Substitutions in a nanobody against a Poseidonibacter restriction endonuclease

The target is a restriction endonuclease from Poseidonibacter, or possibly one domain of it: MKLGQKLAILTIAASVSLFANGITNVTSLVDQINKTSDIKAKQVLMKKLDIEIASIDQKDLAKAKEIIDTNLKK

The starting binder is a nanobody (VHH) of 119 residues: QVQLVESGGGLVQAGGSLRLSCTASGREPSIYMRAWFRQAPGKEREFLATVFWNSDEIYYMDSVKGRFTISRDKGKNTVYLQMDSLKPEDTAVYYCTARVGGLWWKPYWGQGTQVTVSS

Here is the predicted structure of the unmutated complex.
């Protein structure tokens, strides 16, 4: 039970990381930016968001823009 | 309007090197970011690297970090991709992009240049 469960848990965690996509990354970055008050840390996160948008599949771009417009605090 | 022209592609043996160039022209010189992508046959387009045009801040995907180097020459309005230790899986059409005006602008794309790495 114990060893098999530990291996399954590690596999699931790695699998979730491998399945992350552009929309998931945009959503996570927007949430992190909204929770960050340190100006320098926020600037780093904003640059990461710019990079994610630059790399996102064209089919997802409209959804990503909607997420940002709706959820990113001004 | 921005036009992007890639050059430097071709056939190279595994372990070899190529340097790609991408020159921007047009009336919109306010470039924010330049980037390189590639697309291999039957695969989705893959982001490789980007440079923030004014600060020269650079980001690489892990798949190419250490083998590929992005750089820029602002005077020539040109971005480069130096590709070393090439592998057959690097065979693809390579595209450059430019983003003008910030986060929300749809990027301009070049026509692409073919890179073929033979074993």
């Amino acid at each position: 039970m114990k060893l098999g469960q530990k291996l399954a848990i590690l596999t699931i965690a790695a699998s979730v990381s491998l399945f992350a996509n552009g929309i998931t990354n945009v959503t996570s970055l927007v949430d992190q930016i909204n929770k960050t008050s340190d100006i320098k840390a926020k600037q780093v996160l904003m640059k990461k968001l710019d990079i994610e948008i630059a790399s996102i599949d064209q089919k997802d771009l409209a959804k990503a823009k909607e997420i940002i417009d709706t959820n990113l605090k001004k | 309007q921005v036009q992007l022209v890639e050059s430097g592609g071709g056939l190279v043996q595994a372990g070899g090197s190529l340097r790609l160039s991408c020159t921007a022209s047009g009336r919109e010189p306010s470039i924010y970011m330049r980037a390189w992508f590639r697309q291999a046959p039957g695969k989705e387009r893959e982001f490789l690297a980007t440079v923030f045009w004014n600060s020269d801040e650079i980001y690489y995907m892990d798949s190419v970090k250490g083998r590929f180097t992005i750089s820029r020459d602002k005077g020539k309005n040109t971005v480069y991709l130096q590709m070393d230790s090439l592998k057959p899986e690097d065979t693809a059409v390579y595209y450059c992009t430019a983003r003008v005006g910030g986060l929300w602008w749809k990027p301009y794309w070049g026509q692409g240049t073919q890179v073929t790495v033979s074993s």

The site is a mostly helical stretch of the target from M46 to L72. It mixes nonpolar residues, including L49, I51, I53, A54 and I68, with the charged K47, D50, K65 and D69. Numbering runs sequentially along each chain and follows no antibody scheme. All structures and outcomes here come from comparing computed models, and none is measured.

1. Y59E, in CDR2, ranks worse than the starting design. An aromatic ring gives way to a negative charge, but neither version can be placed reliably on the target, so contacts cannot explain the result.

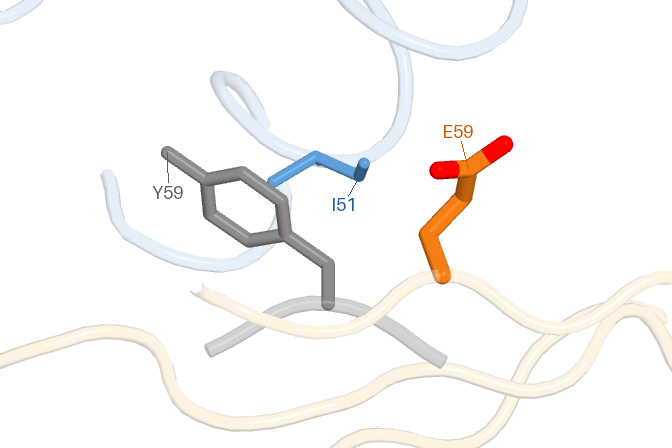
Y59E is shown near target I51, with the old side chain in gray, the new one in orange and the target in blue. The close-ups each come from a single predicted structure, whose polar contacts are dashed; the text counts only contacts that most of the models share.

2. S55D, also in CDR2, ranks better and is carried forward. The binder now takes a defined position, with D55 forming a salt bridge to target K47. The carboxylate probably helps anchor the loop by offering the lysine a charge that serine lacks.

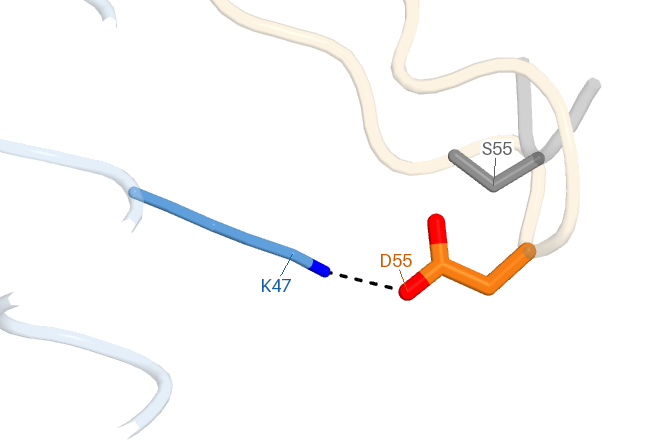
S55D is shown with target K47.

3. W105F, in CDR3, is predicted to be damaging relative to the best design so far. Neither ring touches the target consistently, but the binder shifts and its L103 comes to rest against target I53. The smaller ring may act indirectly, through the shape of the loop.

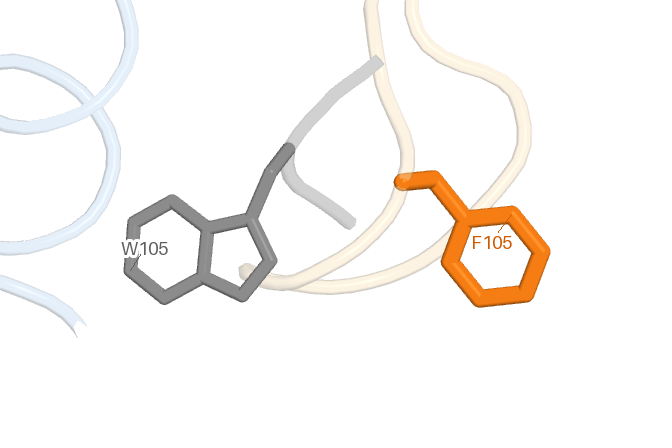
W105F is shown with the old binder laid onto the new pose and no target residue close enough to draw.

4. F52S/L103I ranks far worse. Beforehand, binder F52 lies against target K47, D50 and I51, and binder L103 against target M46, L49 and D50. Afterwards, the binder has no reliable placement. Losing the CDR2 ring and moving a side-chain branch in CDR3 could both spoil the fit, and this candidate cannot separate their effects.

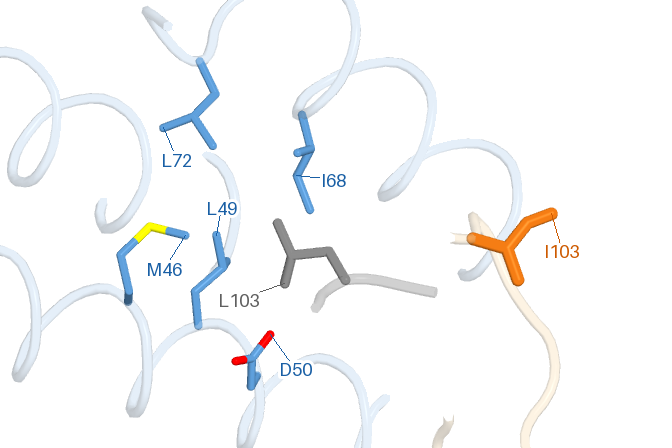
L103I is laid onto the earlier pose beside target M46, L49, D50, I68 and L72.

5. L103Y is predicted to be tolerated, ranking about level, and is not kept. The tyrosine does not maintain the leucine's contacts with target M46, L49 and D50. Since little changes without them, those contacts seem dispensable.

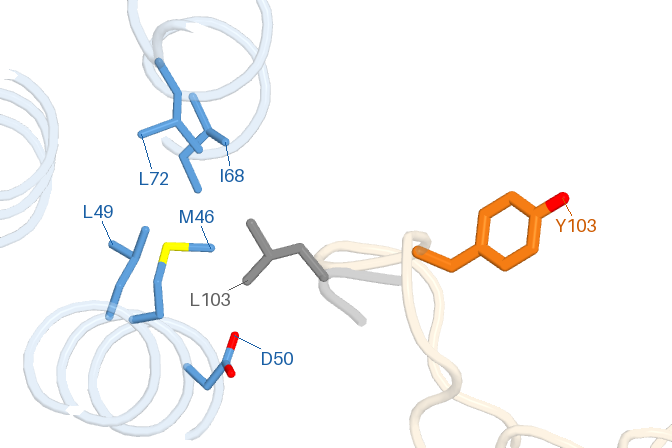
L103Y appears with target M46, L49, D50, I68 and L72.

6. D55P ranks worse. The salt bridge to target K47 goes, and the binder's position becomes uncertain. Proline restricts the backbone, but the simplest inference is that, like the original serine, it lacks the negative charge.

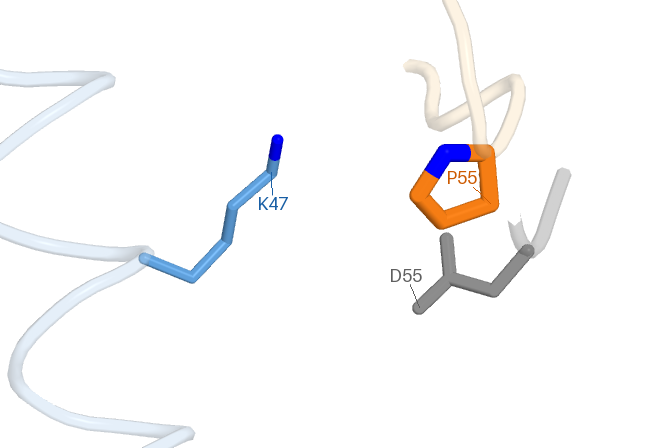
D55P is drawn beside target K47.

7. Y59W is predicted to be damaging. The tyrosine rests on target I51, and the larger tryptophan keeps that contact while also reaching target K48. The contacts offer no clear cause for the decline, but they show that touching more of the target need not help.

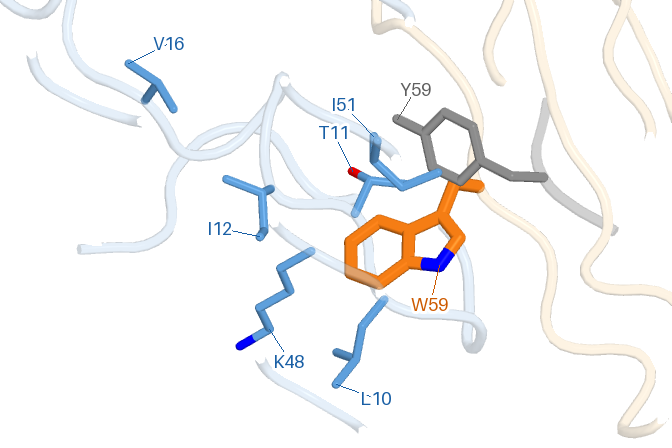
Y59W appears with target K48 and I51, along with L10, T11, I12 and V16.

8. With F52L, the design ranks worse. The phenylalanine covers target K47, D50 and I51, whereas the leucine version finds no dependable placement. Leucine is also hydrophobic, so the breadth and flatness of the ring probably matter.

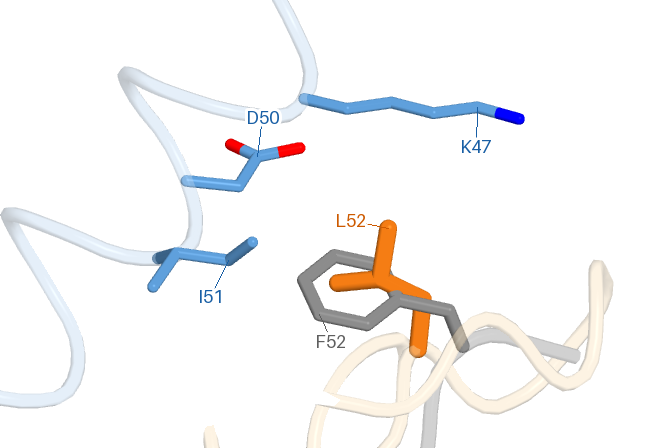
F52L is shown with target K47, D50 and I51.

9. D55G/R99G ranks far worse. It removes the salt bridges from binder D55 to target K47 and from binder R99, in CDR3, to target D50, leaving no convincing arrangement of the complex. The glycines may also loosen both loops. The size of the drop cannot be assigned to either substitution.

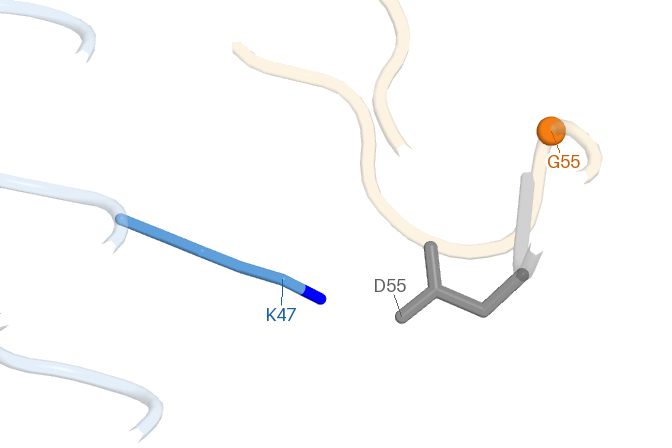
D55G is laid onto the earlier pose near target K47.

10. Y32F, in CDR1, is predicted to be damaging. The tyrosine lies against target D50 and hydrogen-bonds to it. Phenylalanine lacks only the hydroxyl, yet the binder's placement becomes unreliable, which suggests that this polar group helps position it.

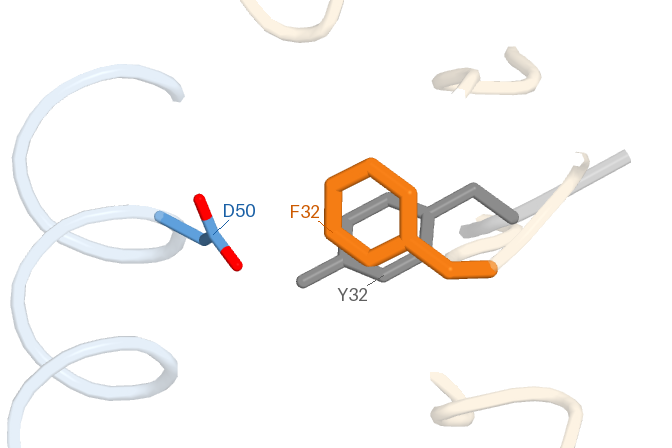
Y32F is drawn with target D50.

11. W105E ranks worse. The tryptophan has no consistent target partner in this design, yet glutamate leaves the complex poorly defined. No lost contact accounts for this, although it again hints at a role for tryptophan in shaping CDR3.

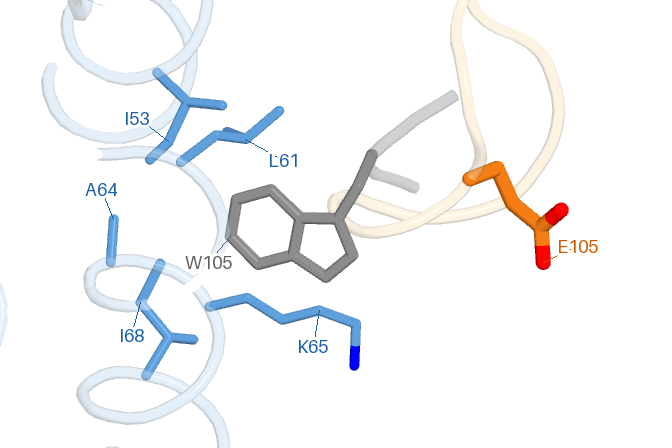
W105E is laid onto the earlier pose beside target I53, L61, A64, K65 and I68.

12. T50S, in CDR2, also ranks worse. The threonine only grazes target I51, but with serine the binder has no settled position. The missing methyl group may support local packing or favor the backbone's strand conformation.

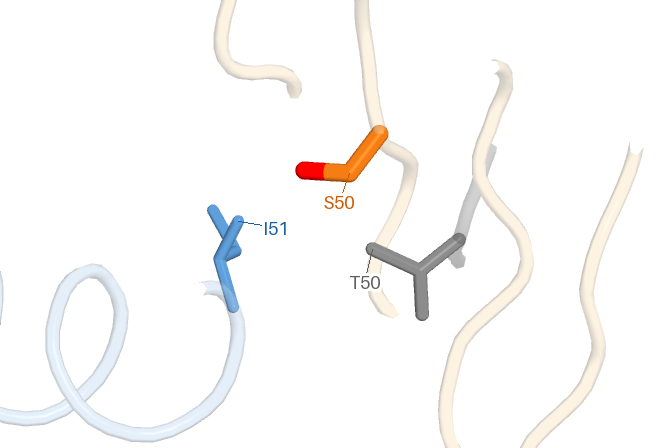
T50S is shown near target I51.

13. R99N is predicted to be advantageous and joins S55D in the best design so far. The arginine's salt bridge to target D50 disappears, the asparagine makes no lasting contact, and binder L103 also leaves target D50. These losses do not explain the gain. Perhaps the long arginine costs more to accommodate than its salt bridge returns.

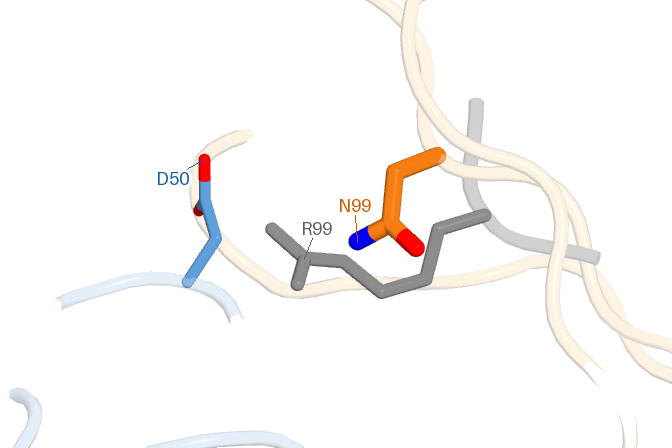
R99N appears beside target D50.

14. E57Q/K106D ranks about the same and is not kept. In CDR2, the salt bridge from E57 to target K47 becomes a hydrogen bond from glutamine. In CDR3, residue 106 only brushes target K65, whatever its charge. Neither original charge looks essential here, though opposing effects could cancel.

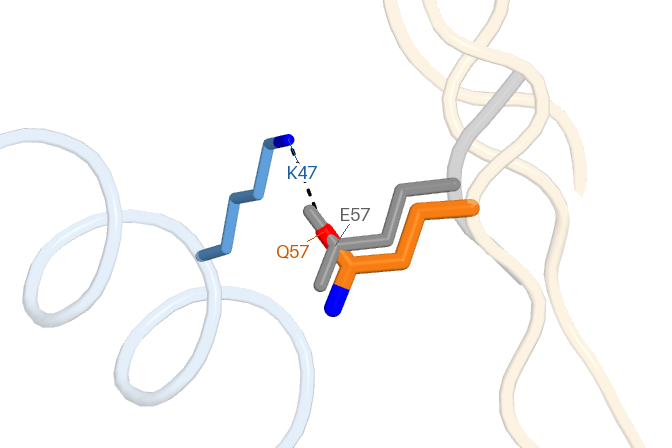
E57Q is drawn with target K47.

15. W105V ranks far worse. In the design carrying R99N, binder W105 lies against target I53, A54, L61 and K65, with a backbone hydrogen bond to K65. Valine keeps none of this, and the binder shifts. Its framework residues F37 and F47 leave target A54 for target S55 and I51, respectively, its T50 settles against target I51, and its Y32 loses the hydrogen bond to target D50. Valine is probably too small to span the surface that tryptophan covers.

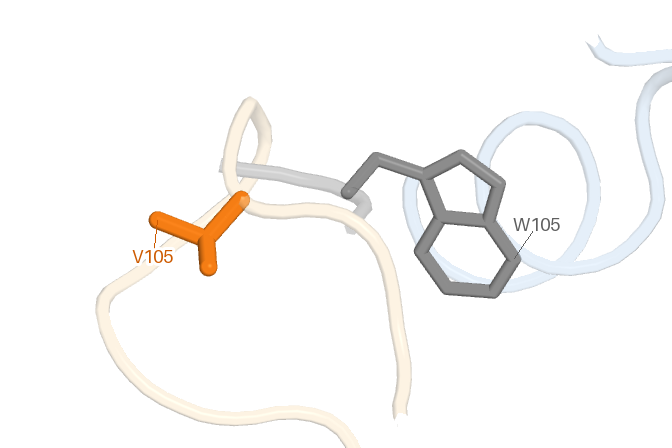
W105V is shown with the old binder laid onto the new pose and no target residue within drawing range.

16. M33N/G102N ranks better, and both substitutions are carried forward. In CDR1, methionine's packing against target D50 becomes a hydrogen bond from N33, a natural pairing of amide and carboxylate. N102, in CDR3, makes no regular target contact, just like the glycine before it. Elsewhere, binder Y32 moves its hydrogen bond from target D50 to the backbone of target K47, while binder N99 and W105 gain hydrogen bonds to target D50 and D69, respectively. This polar network plausibly explains the gain, but neither substitution is tested alone.

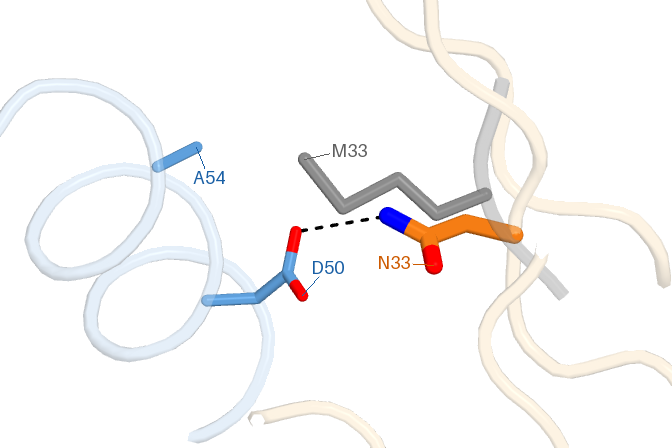
M33N is shown with target D50 and A54.

17. F52W/W104R is predicted to be tolerated, with about the same rank, and is not kept. Binder W52 still rests on target K47 and I51 and now hydrogen-bonds to target D50. In CDR3, arginine gives up the contacts of W104 with target M46, L49 and D50. Binder N33 and N99 lose their hydrogen bonds to target D50, and binder Y32 switches back to it from the K47 backbone. Gains and losses may offset each other.

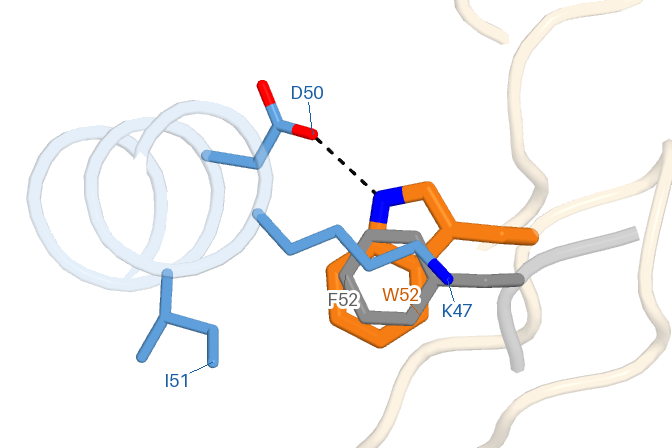
F52W appears with target K47, D50 and I51.

18. T50P is predicted to be severely damaging. The threonine's light touch on target I51 gives way to a complex with no trustworthy arrangement. Proline removes a backbone NH and constrains the chain, so, as with serine, the likely cause lies in the binder's own structure.

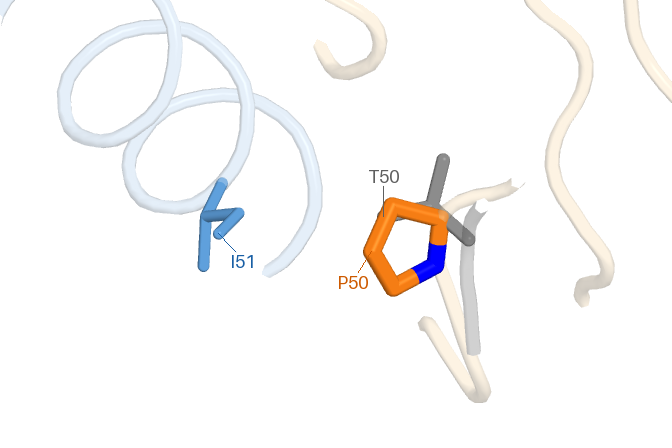
T50P is laid onto the earlier pose near target I51.

The best design overall is candidate 16, which carries M33N/S55D/R99N/G102N. It ranks far better than the start, and its interface is predicted with moderate confidence.

Its sequence is: QVQLVESGGGLVQAGGSLRLSCTASGREPSIYNRAWFRQAPGKEREFLATVFWNDDEIYYMDSVKGRFTISRDKGKNTVYLQMDSLKPEDTAVYYCTANVGNLWWKPYWGQGTQVTVSS

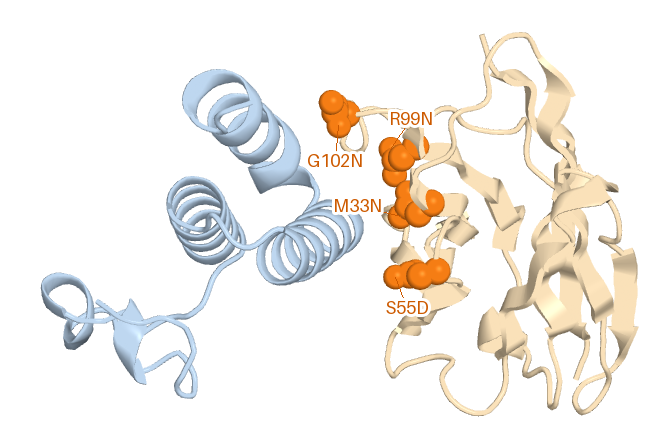
The whole final complex is shown with the target in pale blue, the binder in pale orange and the side chains that differ from the start as orange spheres.

The predictions favor a binder that meets target K47 with negative charge and target D50 with neutral hydrogen-bond donors. Aspartate at binder position 55 supplies that charge, supported by E57, whose own charge seems less important. Binder N33 and N99 donate to target D50, while binder Y32 rests against it and offers its hydroxyl to the backbone of target K47.

Around this polar center, the predictions favor aromatic binder residues: a ring at 52 over target K47 and I51, tyrosine at 59 on target I51, and tryptophan at 105 against target K65, I68 and D69. Binder K106 also pairs with target D69, and binder W104 covers target M46 and L49, though each is replaced without net cost in a paired substitution. Framework residues F37, E44, F47 and M61 meet the target around A54, S55 and Q58, but their preferences are untested.

The models argue against replacing binder W105 with smaller residues, removing the ring at 52, the hydroxyl at 32 or the charge at 55, placing glutamate or tryptophan at 59, and exchanging T50 for serine or proline.